The target was a LAGLIDADG homing endonuclease domain-containing protein from Candidatus Pacearchaeota, possibly a single domain of it. Its site was mostly helical, with adjoining loops.

Target sequence: MKLKPSAKMKRRYLLIRGGKKDIENAILDYIGILGWANSSPYFVGQKGKEWILAVNRKELDRVKASFAVYPEKIEVIKVSGTLRGIK

Starting antibody Fv: VH: QVQLVQSGAEVKKPGSSVKVSCKASGYTFTKYAINWVRQAPGQGLEYLGIILPAVDGPNYNEKFKGRVTITADKSTSTAYMELSSLRSEDTAVYYCARRPGFLSKKNKYKYVWGQGTMVTVSS VL: DVVMTQSPLSLPVTLGQPASISCRSSQSLQFSEEYIFLYWFQQRPGQSPRRLIYQASIRDSGVPDRFSGSGSGTDFTLKISRVEAEDVGVYYCMQGLDLSPTFGQGTKLEIK

This is the structural model for those sequences.
Amino acid sequence: MKLKPSAKMKRRYLLIRGGKKDIENAILDYIGILGWANSSPYFVGQKGKEWILAVNRKELDRVKASFAVYPEKIEVIKVSGTLRGIK
Amino acid sequence: QVQLVQSGAEVKKPGSSVKVSCKASGYTFTKYAINWVRQAPGQGLEYLGIILPAVDGPNYNEKFKGRVTITADKSTSTAYMELSSLRSEDTAVYYCARRPGFLSKKNKYKYVWGQGTMVTVSS
Amino acid sequence: DVVMTQSPLSLPVTLGQPASISCRSSQSLQFSEEYIFLYWFQQRPGQSPRRLIYQASIRDSGVPDRFSGSGSGTDFTLKISRVEAEDVGVYYCMQGLDLSPTFGQGTKLEIK
């Protein structure tokens, strides 16, 4: 699936406490493969035991909702428009 | 105890609109998506769209060309589906359904269907 | 759109005998090696649909073990090992690749 070109894709960065597999599954579980592709999640790296995830800004609310409803605990610690803001 | 209770049957004329309600109870309304599916008499199931109440973000089946509008009212735990510019081929039973996660790895919340709402479009 | 094709569309079965329903998708329902986004639903006469199988092969809670699902990629099968009277109804496969899934045409199972 490809991102829509109607606006420049801007990312948001999330610092997330939770298993990497749980984070992936939560997105797939709630919004499916198209939601995955539209949100374009990308693991930038880790900060301690937390993951830094980049997602499409337009899908941020759906991604956060995915974590909130998932049976395993996934906690969003911080959200920023820049990687610097996550650190 | 999880229930989806839909509004009653409707008879409509071509060109008009119908709005079907789906009141949820027995669970936290924002935890799961609500899907809308229809079934013409003697025919199969057809997806209309979905709403993610946590973000009030509907997604629609493109086949309906903007004729369908799906909303949710979190204060009343009620989802709505409105279909406009009705045609005779829109005659169907309309269902709402609470969707579990696509992966369903934790079977905490099952698929739950409303009882269906018959919409008849005739002249 | 992902097209889901079921066969047979009508399935008369003698009580106590096995039944088998095929579903083919126009594109792969496999996401990585782990997940298959294929689901089976049962609709008894006069009732709302009920999910039987998710991820191609996993029974939903409360579904009898005489129901089993199998397949991968684009080809899937639902089997009932011994048909009971309560199994009468229409069976649908569904793809769950995105927020707008599609259903097969349905297979009407009847007791002969």

Numbering is sequential along each chain. All structures were predicted and all binding outcomes inferred from them; nothing was measured.

At the start, heavy-chain CDR-H3 hydrogen-bonded to target D29 through the backbone of F102, L103 and S104, while its K106 formed a salt bridge with target E72. Light-chain F31 and F37 lay against target I33, and light-chain L97 paired backbones with target I33 and L34. Each trial mutated the best design so far.

Carrying heavy-chain L52F, the predicted complex appeared far less stable than the start. The leucine, in CDR-H2, had only grazed target Y30. The variant could not be placed reliably, so crowding by the larger ring was only an inference.

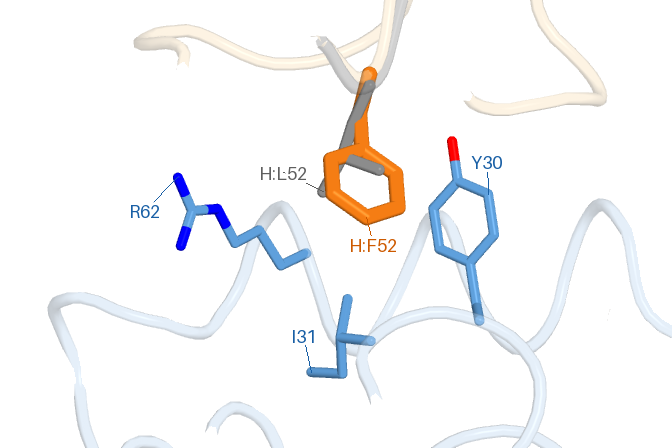
Heavy-chain L52F laid onto the earlier pose, with the old side chain gray, the new one orange, and target Y30, I31 and R62 blue. The close-ups each come from a single predicted structure, whose polar contacts are dashed; the text counts only contacts that most of the models share.

With heavy-chain G57L in place, the binder was predicted to outbind the start. Glycine had made no steady contact, whereas leucine rested on target R62, probably giving CDR-H2 a nonpolar surface to set against the arginine's aliphatic stem. The mutation was carried forward.

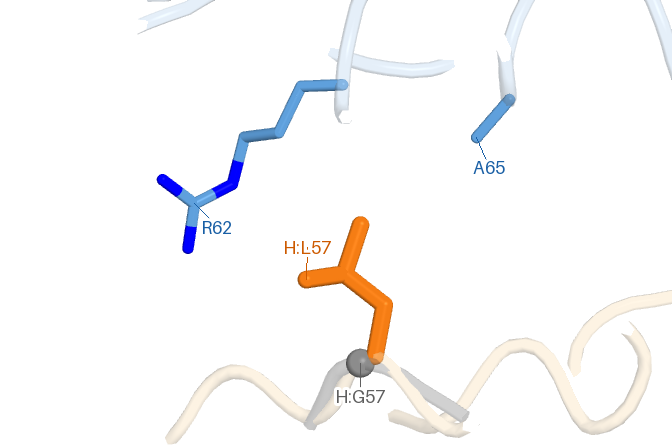
Heavy-chain G57L near target R62 and A65, with the old binder laid onto the new pose.

According to the model, heavy-chain L52F, V55W and S104R together likely diminished binding greatly. L52 had by now settled against target Y30, A65 and V69, V55 brushed target A65, and the S104 backbone bonded to target D29. No dependable pose emerged, echoing L52F alone, although the other mutations may have contributed.

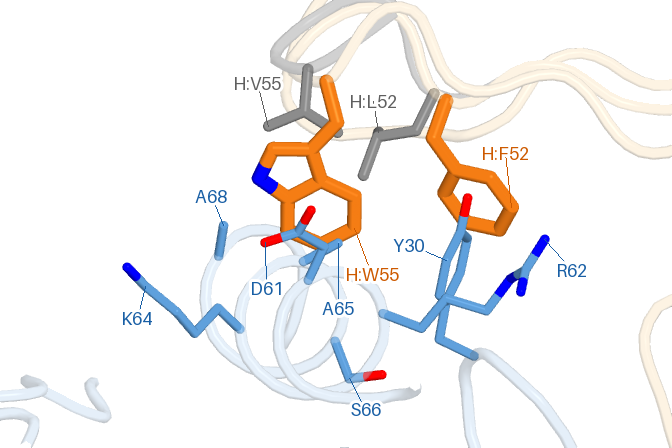
Heavy-chain L52F and V55W laid onto the earlier pose, near target Y30, R62, A65 and A68.

When heavy-chain L52V was introduced, the computed verdict for binding was a large improvement. Valine touched the same target residues as leucine, Y30, A65 and V69, suggesting that the shorter side chain fitted this hydrophobic patch with less strain. It joined G57L in the best design so far.

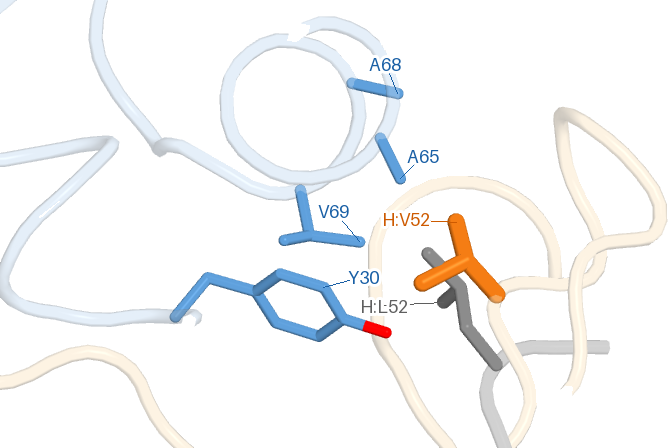
Heavy-chain L52V among target Y30, A65, A68 and V69.

Carrying heavy-chain A54L, N59W and K106R, the modelled complex appeared far less stable than the best design so far. Leucine and tryptophan firmed up faint contacts with target A68 and R62, respectively, but heavy-chain L57 lost its hold on R62. Arginine traded the salt bridge with target E72 for one with D22 and leaned on target Y70. Either loss could have mattered.

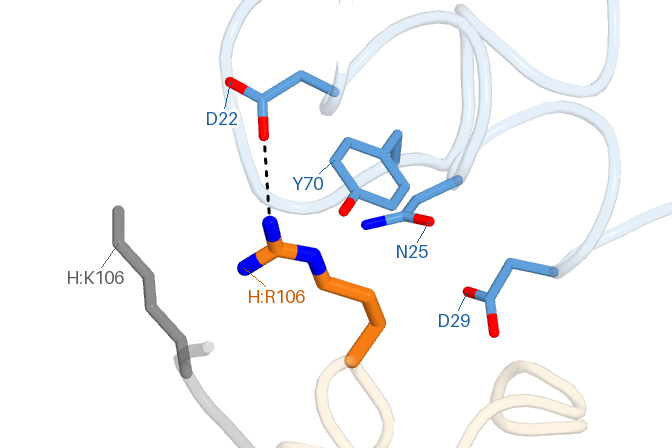
Heavy-chain K106R near target D22 and Y70, with the old binder laid onto the new pose.

With heavy-chain T30Y and N59Y and light-chain L97Y in place, the binder was predicted to roughly match the best design so far. The first tyrosine lost a faint contact with target A68, and the second pressed on target R62. The third preserved the packing and backbone bonds with target I33 and L34; such bonds need no particular side chain.

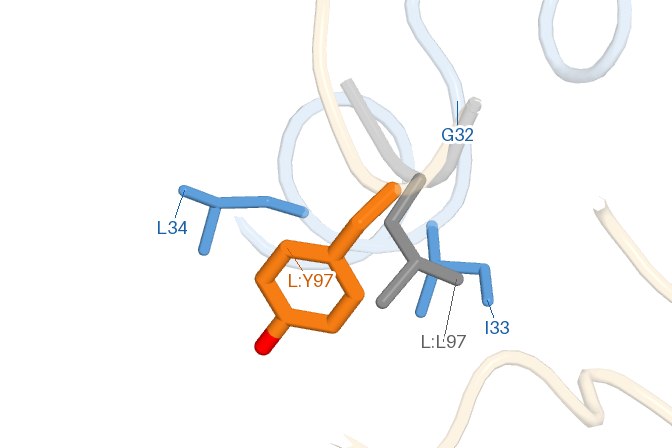
Light-chain L97Y beside target G32, I33 and L34.

The model indicated that heavy-chain S104L and K106E with light-chain L99Y likely diminished binding. Heavy-chain position 104 exchanged contact with target Y70 and P71 for a backbone bond to D29, and light-chain position 99 moved from target Y30 to R62 while retaining I31. The charge reversal removed the salt bridge with target E72, and heavy-chain R99 lost its bond to the D29 backbone. No single cause was isolated.

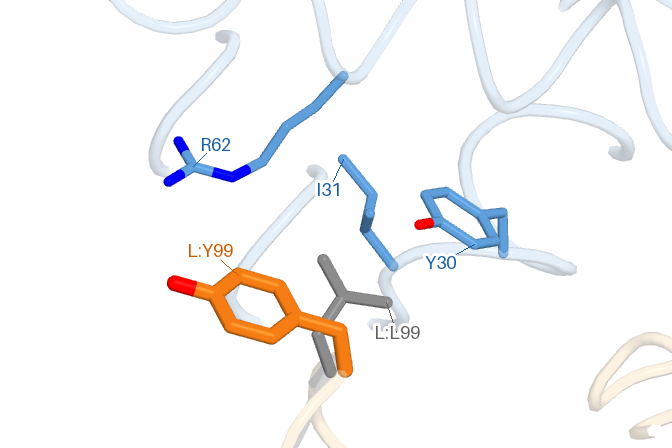
Light-chain L99Y beside target Y30, I31 and R62.

For light-chain Y35K, the predicted verdict was essentially no change in binding. Lysine still lay against target L28 but lacked the tyrosine's hydrogen bonds to target K21 and N25. Those bonds apparently added little, perhaps because water could replace them.

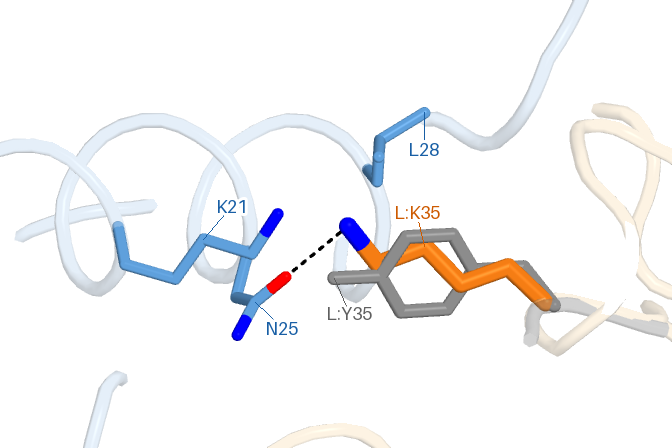
Light-chain Y35K near target K21, N25 and L28.

Carrying heavy-chain V52K, the computed complex appeared far less stable than the best design so far. Valine had nestled among target Y30, A65 and V69, and the variant found no trustworthy pose. A long, charged side chain was presumably ill suited to a confined, nonpolar space.

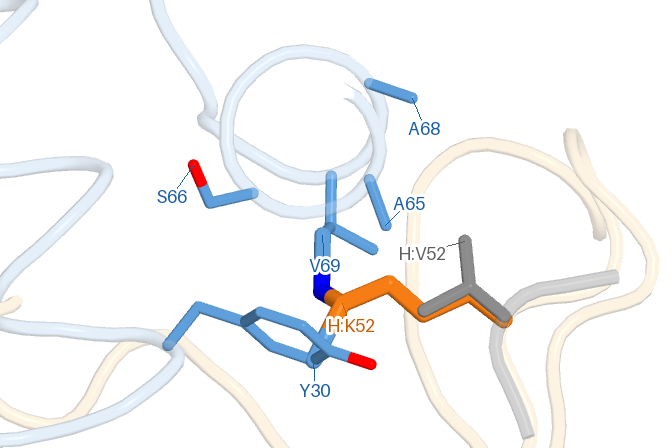
Heavy-chain V52K with target Y30, A65 and V69.

With heavy-chain K31Q in place, the binder was expected to perform about as well as the best design so far. Both side chains merely skimmed target A68 and V69 from CDR-H1. A new hydrogen bond between heavy-chain S104 and target E72 brought no evident benefit.

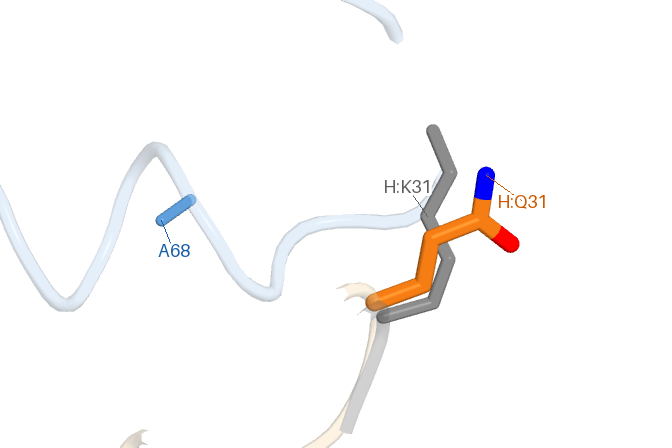
Heavy-chain K31Q near target A68.

By the model's account, heavy-chain Y32F, G101P and F102T together likely enhanced binding. Position 32 remained marginal, near target V69. Where glycine had brushed target D29, proline met target P71 and may have stiffened CDR-H3. Threonine kept the backbone bond to D29 and replaced the phenylalanine's packing with a hydrogen bond, a natural match for an acidic residue. All three were carried forward, their separate contributions unknown.

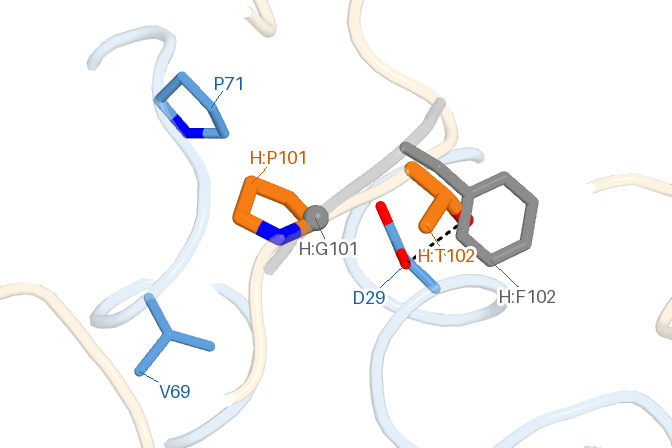
Heavy-chain F102T and G101P with target D29, V69 and P71.

When heavy-chain V52W was introduced, the modelled verdict for binding was severe impairment. Tryptophan reached target Y30 and V69 but no longer A65, and the pose shifted. Contacts formed around target Y70 and P71, while heavy-chain L57 left target D61 and R62 and heavy-chain R99 lost its bond to the Y30 backbone. The bulky ring seemed to lever the antibody out of position.

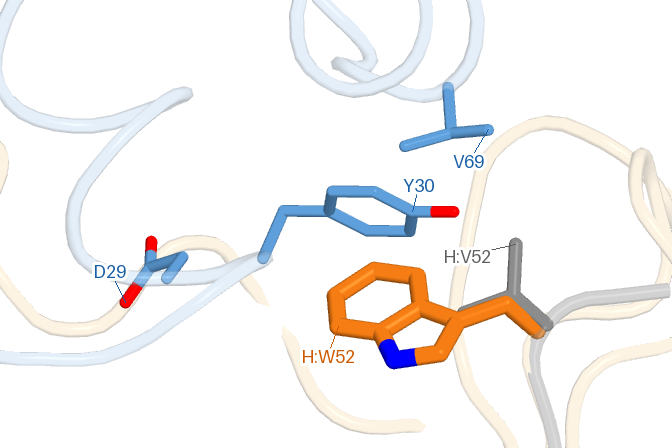
Heavy-chain V52W near target D29, Y30 and V69, with the old binder laid onto the new pose.

Carrying heavy-chain I50E and L57F and light-chain Q30R, the predicted complex appeared less stable than the best design so far. Phenylalanine retained the leucine's contacts with target D61 and R62, and arginine, like glutamine, hardly reached target I33. Glutamate turned a faint contact with target Y30 into packing and a hydrogen bond. Partly burying its charge may have cost more than that repaid, though it was not tested alone.

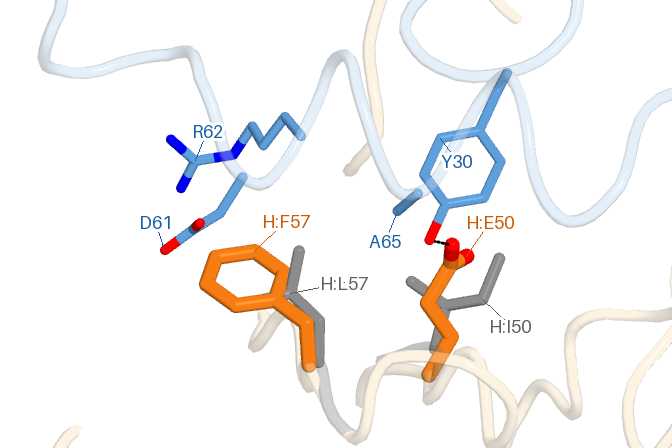
Heavy-chain L57F and I50E with target Y30, D61, R62 and A65.

With heavy-chain L103F in place, the binder was predicted to stay about level with the best design so far. Phenylalanine reproduced the backbone bonds to target N25 and D29 and the packing against N25, L28 and D29, so this surface apparently had room for a ring. Heavy-chain S104 lost its bond to target E72 without clear penalty.

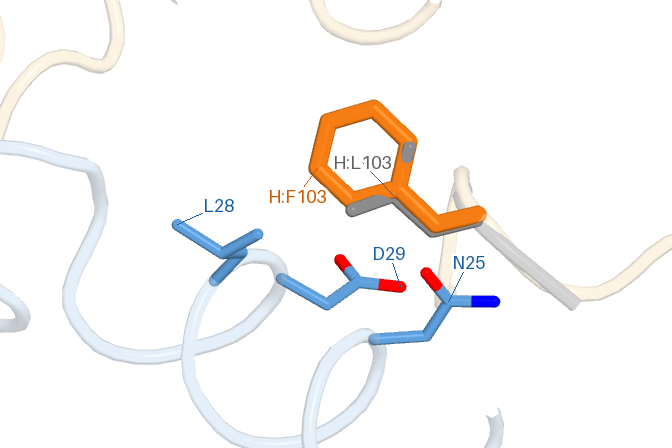
Heavy-chain L103F beside target N25, L28 and D29.

The model suggested that heavy-chain I50W likely diminished binding sharply. Isoleucine had grazed target Y30, and tryptophan only grazed Y30 and I31, while light-chain L99 moved from target Y30 to R62. The added bulk may have disturbed neighbouring packing, but these modest changes did not explain so large a loss.

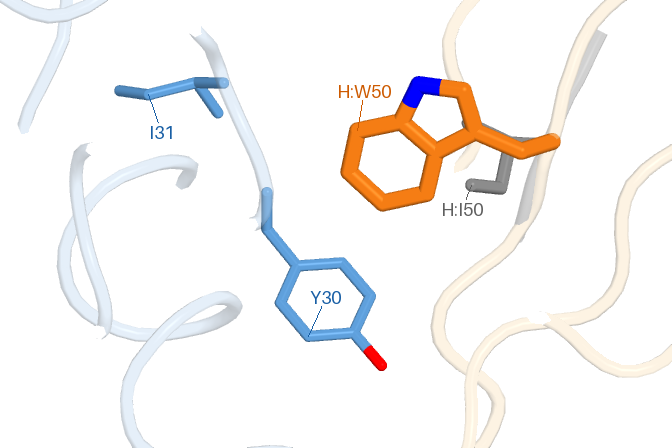
Heavy-chain I50W near target Y30 and I31.

For heavy-chain T102S, S104Y and K106D, the computed verdict was little change in binding. Serine preserved the threonine's bonds to target D29, consistent with their shared hydroxyl. Tyrosine kept the contacts with target Y70, P71 and E72 and added packing on E72, which aspartate at position 106 relinquished. Gains and losses may have cancelled.

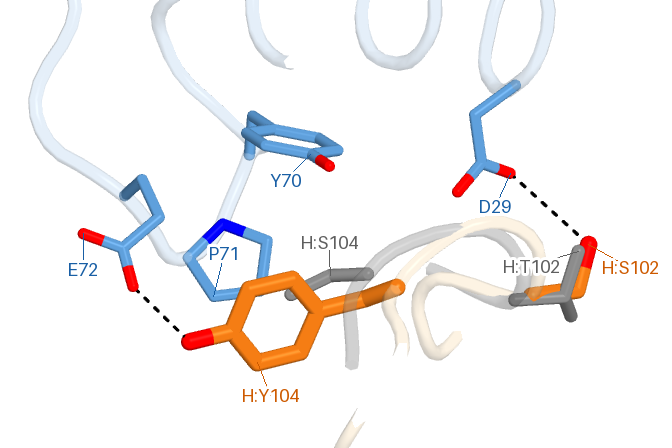
Heavy-chain S104Y and T102S with target D29, Y70, P71 and E72.

Carrying heavy-chain F32L, the modelled complex appeared about as stable as the best design so far. Either residue scarcely met target V69, so a ring seemed unnecessary here. Light-chain L99 gained contact with target R62, to no apparent effect.

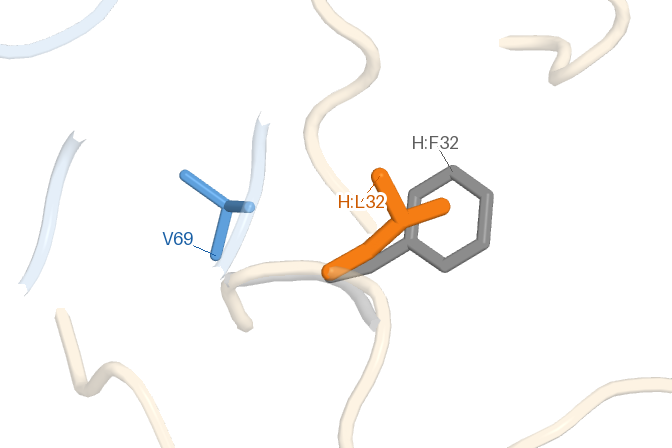
Heavy-chain F32L near target V69.

With light-chain F31Y in place, the binder was predicted to roughly equal the best design so far. Both rings covered target L28 and I33, suggesting that the added hydroxyl was tolerated, although light-chain Y35 stopped packing against target N25.

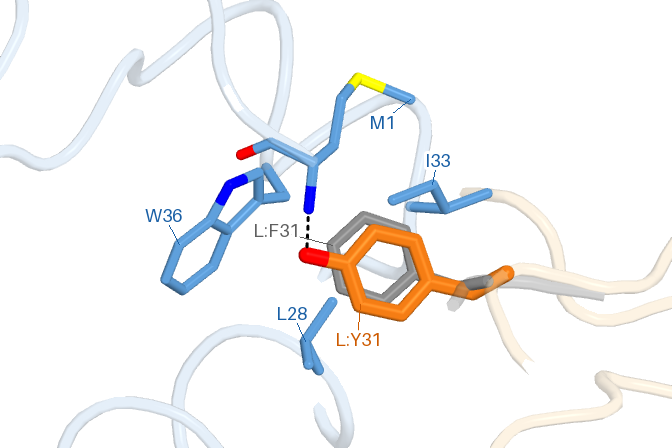
Light-chain F31Y among target M1, L28, I33 and W36.

The best design overall carried heavy-chain Y32F, L52V, G57L, G101P and F102T. It was predicted to bind far better than the start, with a confidently modelled interface.

Final sequence: VH: QVQLVQSGAEVKKPGSSVKVSCKASGYTFTKFAINWVRQAPGQGLEYLGIIVPAVDLPNYNEKFKGRVTITADKSTSTAYMELSSLRSEDTAVYYCARRPPTLSKKNKYKYVWGQGTMVTVSS VL: DVVMTQSPLSLPVTLGQPASISCRSSQSLQFSEEYIFLYWFQQRPGQSPRRLIYQASIRDSGVPDRFSGSGSGTDFTLKISRVEAEDVGVYYCMQGLDLSPTFGQGTKLEIK

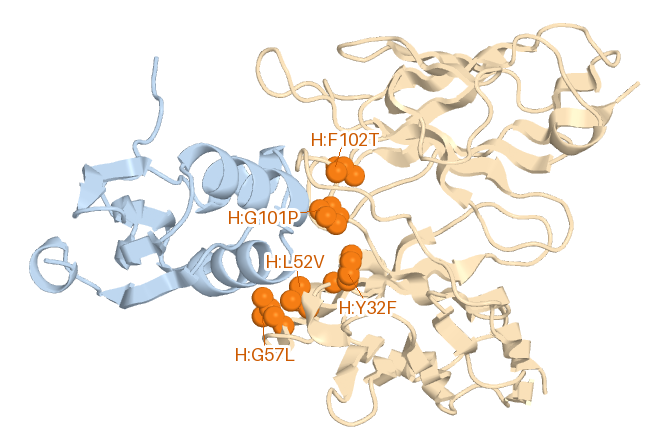
The whole final complex, with the target pale blue, the binder pale orange and side chains differing from the start as orange spheres.

The predictions favored, most clearly, a compact hydrophobic residue at heavy-chain position 52, facing target Y30, A65 and V69, where valine surpassed leucine. They also favored leucine over glycine at heavy-chain 57, against target D61 and R62. In CDR-H3, the preferred combination set proline at 101 against target P71 and a small hydroxyl-bearing residue at 102 beside target D29, with heavy-chain R99 and the backbone of 103 adding hydrogen bonds nearby.

The light chain covered target L28 and I33 with aromatic rings at 31 and 37, and paired its backbone at 97 with target I33 and L34. Substitutions at light-chain 31, 35 and 97 and heavy-chain 31, 32 and 103 appeared tolerated without advantage. The choices to avoid, by these predictions, were large rings or lysine at heavy-chain 52 and tryptophan at heavy-chain 50, both near target Y30, where fit seemed to matter more than added bulk.